Reading a minibinder interface on a tail assembly chaperone

The target is a tail assembly chaperone from Burkholderiales, or possibly one domain of it.

Target sequence: MAISIVVSETVSFKVKGTINNATGTPEPFDFRLTCERLDQEQINAKQKEDGEQPLADFLVEVTTDWSGVKTQAKENVPFSEDAYRSLLKIPGLAYLTYRTYLAEVGAKEKN

The starting binder, a 67-residue minibinder: SRSAEYRRMFGRRFAALLRDFGFTPEEIEAFERRYEEEVERRGPSNFWDYFAVQSEAVDQALAEYAQ

The site combines helical surface, including target Gln40, Asn44, Tyr95, Arg99 and Leu102, with loops around target Glu49 and Gly92. The binder meets it with helices 1 and 3. All structures and binding outcomes here are computational estimates, and none has been measured. Each candidate carries one or more replacements in the binder and is compared with the reference, the best design so far.

1. Leu17→Gln is likely a wash for binding. This helix 1 position lies against target Tyr95 with either side chain, and binder Arg12 picks up target Gly51. Glutamine's methylene groups may supply enough nonpolar surface to stand in for leucine. The starting design remains the reference.

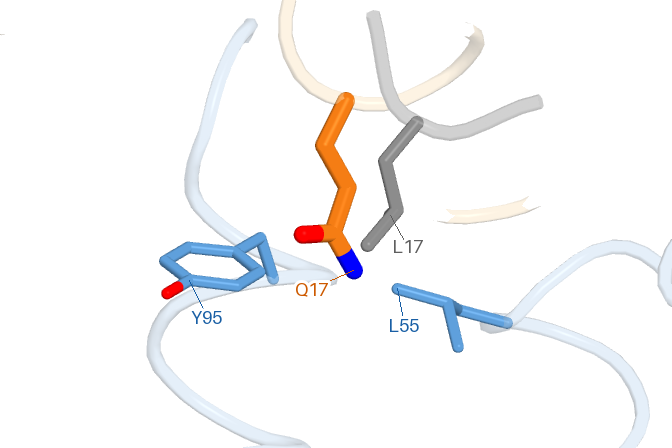
Binder Leu17→Gln beside target Leu55 and Tyr95, with the old side chain gray, the new one orange and target residues blue. These views use one predicted model apiece and draw its polar contacts as dashes; only those that persist from model to model count as bonds in the text.

2. Arg2→Asp, Trp48→Phe and Asp59→Ser have a predicted consequence for complex formation: a large loss. In the reference, binder Arg2 and Asp59 form salt bridges with target Glu41 and Arg99, while binder Trp48 hydrogen-bonds to target Gln40 and rests on Ile43, Leu102 and Gly106. The candidate reverses one charge, removes another and gives up the indole NH. It cannot be placed reliably on the target, and the blame cannot be divided.

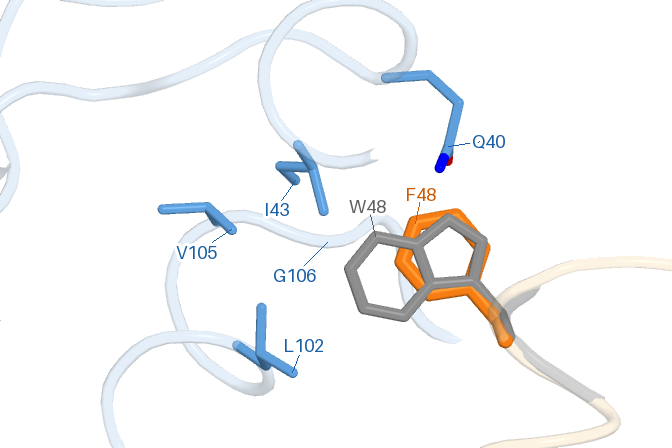
Binder Trp48→Phe, overlaid on the earlier pose, near target Gln40, Ile43, Leu102 and Gly106.

3. Against the reference, Phe47→Asn is predicted to make a poorer binder. The helix 3 phenyl ring covers target Gln40, Ile43 and Leu102. A small polar amide probably cannot cover this largely nonpolar patch, although the candidate's placement is too uncertain to confirm that.

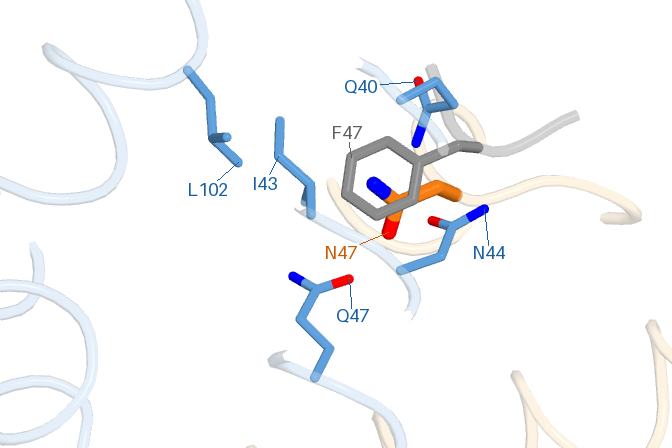
Binder Phe47→Asn near target Gln40, Ile43 and Leu102.

4. If Arg13→Met is applied, binding is expected to go up. The helix 1 arginine hydrogen-bonds to the backbone of target Gln53 and touches Leu55. Methionine instead contacts target Gly51 and Tyr98, and binder Arg12 also reaches Gly51. A flexible, uncharged chain beside an aromatic ring seems worth more here than the hydrogen bond. This candidate becomes the reference.

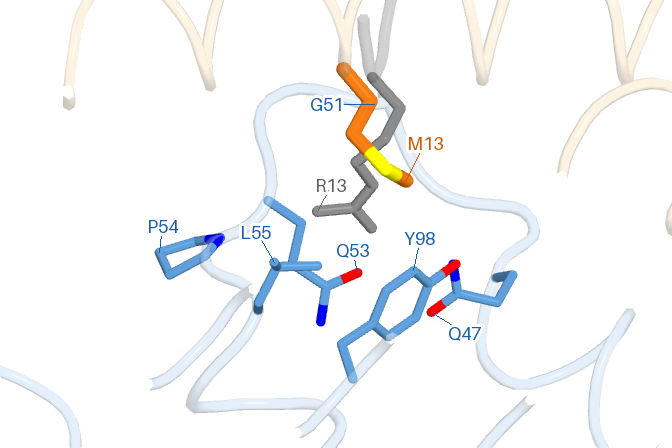
Binder Arg13→Met among target Gly51, Gln53, Leu55 and Tyr98.

5. Should Arg12→Pro and Phe21→Trp be made, recognition of the target is predicted to deteriorate sharply. Binder Arg12 had rested on target Asp50 and Gly51, and binder Phe21 on target Gly92, but no dependable pose remains. Proline lacks the backbone NH that helix 1 needs, and tryptophan may crowd the Gly92 loop. Either could be responsible.

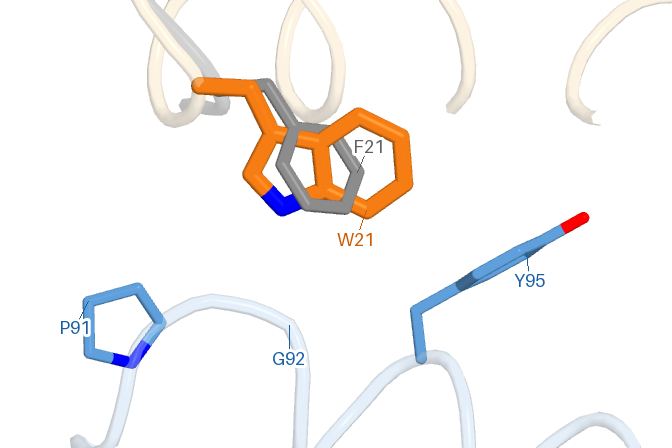
Binder Phe21→Trp, overlaid on the earlier pose, near target Pro91, Gly92 and Tyr95.

6. Met9→Leu is a probable impairment to binding. The helix 1 methionine touches target Gln47, whereas the leucine candidate has no trustworthy pose. Leucine keeps the nonpolar character and adds a branch, and the contacts do not explain why that fares worse in this reference.

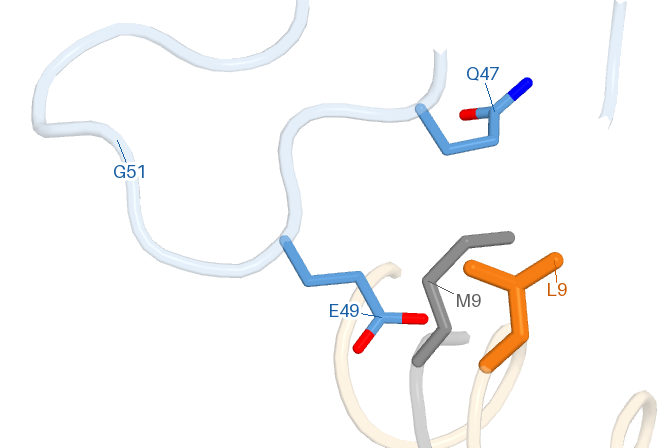
Binder Met9→Leu near target Gln47, Glu49 and Gly51.

7. Leu17→Arg is likely a major setback. Leucine sits against target Tyr95, and with arginine the model finds no convincing arrangement. Since neutral glutamine was tolerated earlier, arginine's charge or length is a more plausible problem than polarity alone, particularly with target Arg99 nearby.

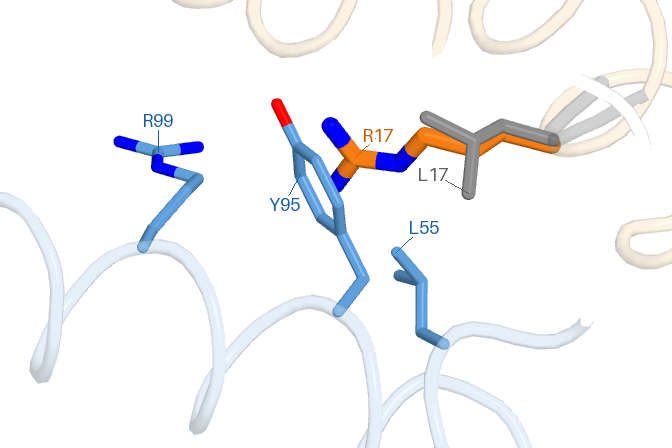
Binder Leu17→Arg, overlaid on the earlier pose, near target Leu55, Tyr95 and Arg99.

8. For Arg12→Lys with Leu17→Ile, the computed effect on complex formation is a gain. Where arginine touched target Asp50 and Gly51, lysine lies along Glu49 and forms a salt bridge with Asp50, suiting this acidic loop. Isoleucine keeps target Tyr95 and adds Leu55. Elsewhere, binder Arg8 pairs with target Glu49, binder Met13 touches target Gln47, and binder Asp20 hydrogen-bonds to the target Gly92 backbone. This comparison cannot separate the two replacements, and both enter the reference.

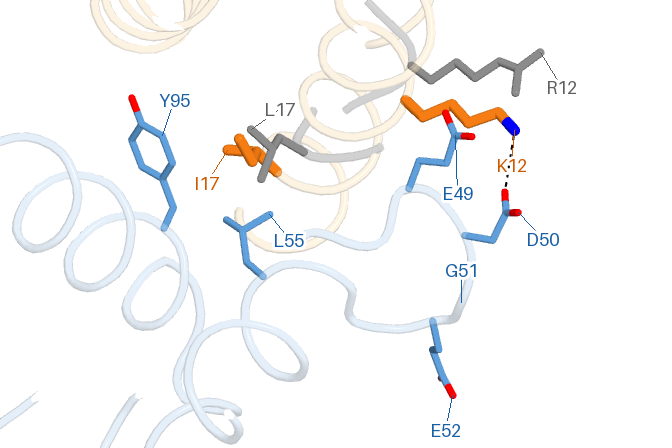
Binder Arg12→Lys and Leu17→Ile with target Glu49, Asp50, Leu55 and Tyr95.

9. Compared with the reference, Tyr6→Leu is predicted to leave a much poorer binder. The helix 1 tyrosine both leans on target Asn44 and hydrogen-bonds to it, while leucine keeps no consistent target contact. Shorter and without a hydroxyl, it apparently can do neither job.

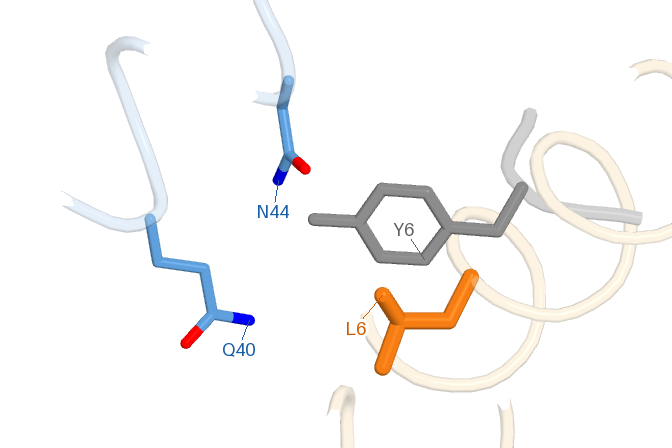
Binder Tyr6→Leu near target Gln40 and Asn44.

10. If Met9→Leu is applied to the present reference, modelled binding goes up. Both side chains contact target Gln47 and Glu49, while binder Met13 trades target Gln47 for Pro54. The same replacement lost in candidate 6, before Lys12 and Ile17 arrived, so its value seems to depend on its neighbours. This time Leu9 is carried forward.

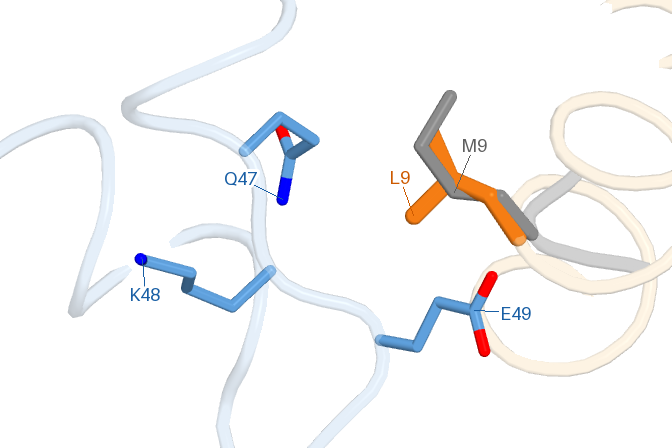
Binder Met9→Leu beside target Gln47, Lys48 and Glu49.

11. Should Glu5→Arg, Trp48→Met and Phe51→Leu be made, recognition is expected to deteriorate greatly. Binder position 5 goes from grazing target Glu49 to grazing Gln40 and Glu41. On helix 3, Met48 loses target Gln40, Ile43 and Leu102, touching only Ala103 and Gly106, and Leu51 keeps target Leu102 but exchanges Arg99 for Ala103. The binder shifts, and its Tyr6 and Asp20 lose their hydrogen bonds. The two rings may have held it in register, though no replacement is tested alone.

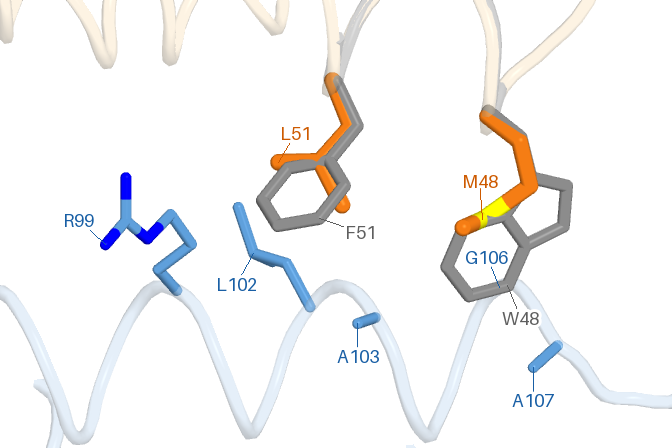
Binder Trp48→Met and Phe51→Leu near target Arg99, Leu102, Ala103 and Gly106, with the old binder overlaid on the new pose.

12. Glu5→Tyr, Met13→Gln and Phe47→His together are a probable severe impairment, and the pose becomes uncertain. Binder Glu5 only brushed target Glu49, but binder Met13 covered target Pro54, Leu55 and Tyr98, and binder Phe47 covered target Gln40, Ile43 and Leu102. Making both nonpolar contacts more polar is a plausible cause, in keeping with candidate 3.

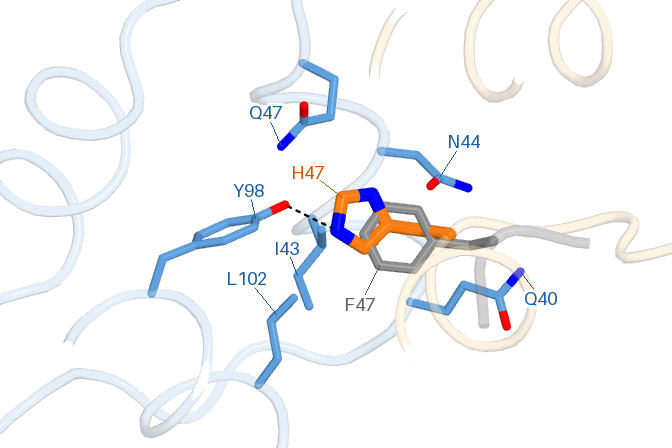
Binder Phe47→His near target Gln40, Ile43 and Leu102.

13. Asp20→Thr, Phe21→Tyr and Asp59→Ser are likely a large setback, with no reliable placement. Binder Asp20 had touched target Pro91 and hydrogen-bonded to the Gly92 backbone, binder Phe21 had met target Gly92 and Tyr95, and binder Asp59 had paired with target Arg99. Losing two carboxylates that have partners could be costly, but the individual effects are unresolved.

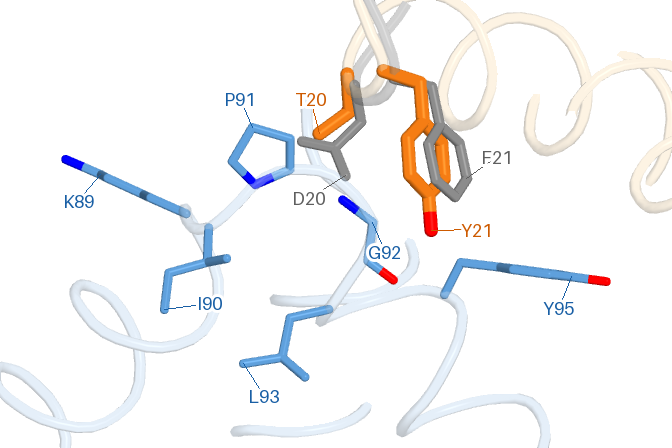
Binder Asp20→Thr and Phe21→Tyr, overlaid on the earlier pose, near target Pro91, Gly92 and Tyr95.

14. Ala15→Glu, Phe21→Tyr and Gln54→Met bring a predicted gain in complex formation. Binder position 15 has no lasting target contact either way, and position 54, on helix 3, only skims target Tyr95 before and after. Binder Tyr21 keeps target Gly92 but loses Tyr95. These contacts do not explain the gain, though Tyr21 can evidently be accommodated, which points suspicion in candidate 13 toward the aspartate replacements. All three join the reference.

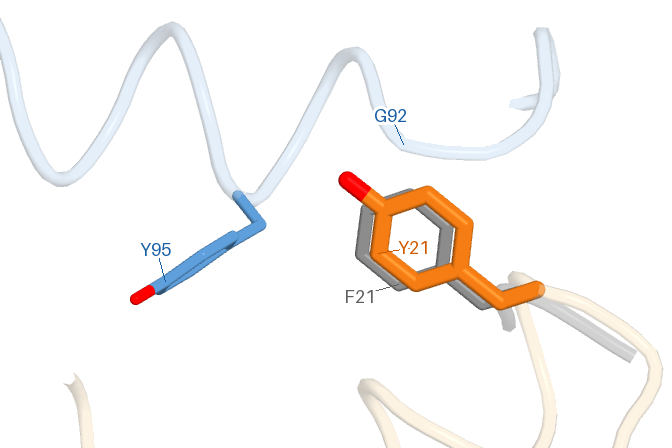
Binder Phe21→Tyr beside target Gly92 and Tyr95.

15. Against this reference, Ile17→Leu is predicted to give a far poorer binder. Isoleucine spans target Leu55 and Tyr95, while the leucine candidate cannot be positioned with confidence. The two are isomers, so shape is the likely issue. Leucine served in earlier references, which suggests that isoleucine's branch near the backbone matters in the surroundings that have since developed.

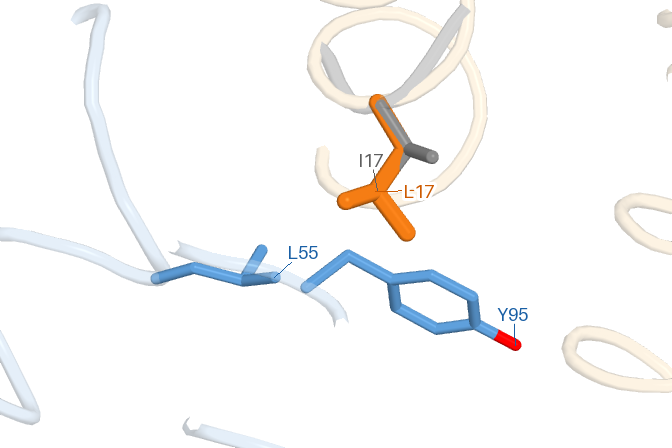
Binder Ile17→Leu, overlaid on the earlier pose, near target Leu55 and Tyr95.

16. If Lys12→Ala is applied, binding is expected to stay about flat. In this reference the lysine rests on target Glu49 without its earlier salt bridge, and alanine only brushes Glu49 and Pro54. The long charged chain seems to add little now, and helix-friendly alanine is an adequate substitute. The reference keeps Lys12.

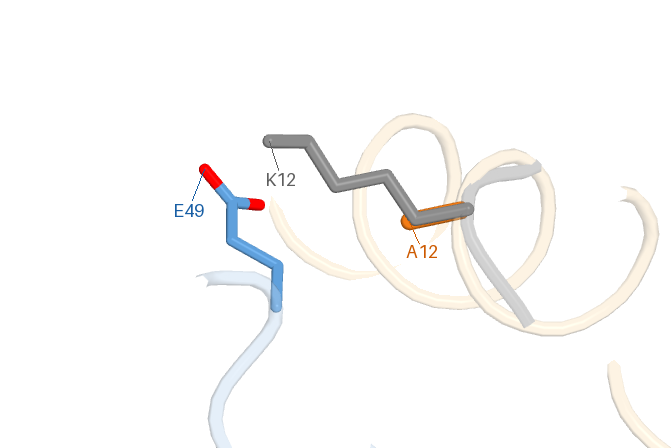
Binder Lys12→Ala beside target Glu49.

17. Should Leu9→Phe and Lys12→Asn be made, predicted recognition deteriorates steeply. Phenylalanine contacts target Gln47 and Glu49, as leucine did. Asparagine trades packing on target Glu49 for hydrogen bonds to the backbone of Glu49 and Gly51, yet binder Met13 loses target Pro54. The bulkier ring or asparagine's weak helix preference may disturb the fit, and new hydrogen bonds do not make up for it.

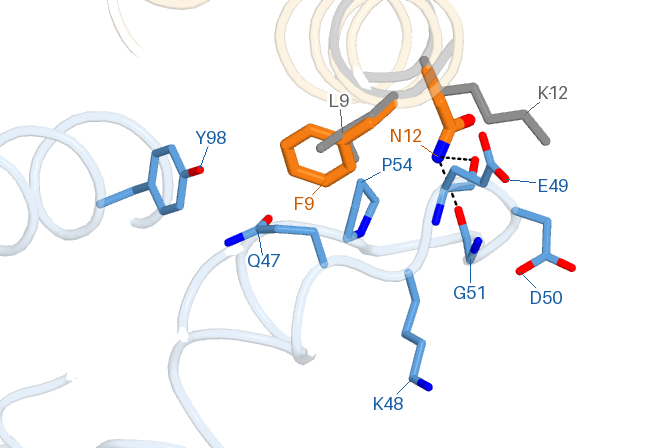
Binder Leu9→Phe and Lys12→Asn near target Gln47, Glu49, Gly51 and Pro54.

The best design overall is candidate 14, with a confidently modelled interface and far better predicted binding than the start. It carries Met9→Leu, Arg12→Lys, Arg13→Met, Ala15→Glu, Leu17→Ile, Phe21→Tyr and Gln54→Met.

Final sequence: SRSAEYRRLFGKMFEAILRDYGFTPEEIEAFERRYEEEVERRGPSNFWDYFAVMSEAVDQALAEYAQ

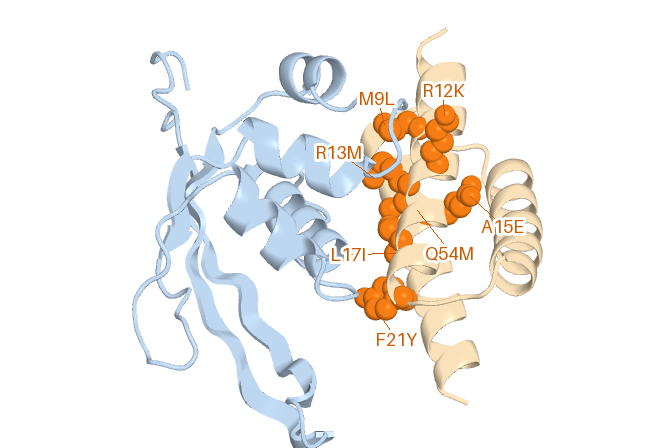
The whole final complex, with the target pale blue, the binder pale orange and side chains that differ from the start as orange spheres.

On helix 1, the predictions favor nonpolar side chains of the appropriate shape: Met13 against target Pro54, Leu55 and Tyr98, Ile17 against target Leu55 and Tyr95, and, with these neighbours, Leu9 against target Gln47 and Glu49. Binder Tyr6 supplies reach and a hydrogen bond to target Asn44. On helix 3, they favor the ring of Phe47 over target Ile43 and Leu102 and, on evidence from combined replacements only, the rings of Trp48 and Phe51 around target Leu102. The best model also pairs binder Arg8 with target Glu49, binder Asp20 with the target Gly92 backbone and binder Asp59 with target Arg99, though none is tested alone.

Binder position 12 accepts lysine or alanine, and position 21 phenylalanine or tyrosine. The predictions argue against a small polar residue at 47, leucine at 6, and arginine or a late return to leucine at 17. Less directly, they argue against proline within helix 1 and against removing the paired aspartates.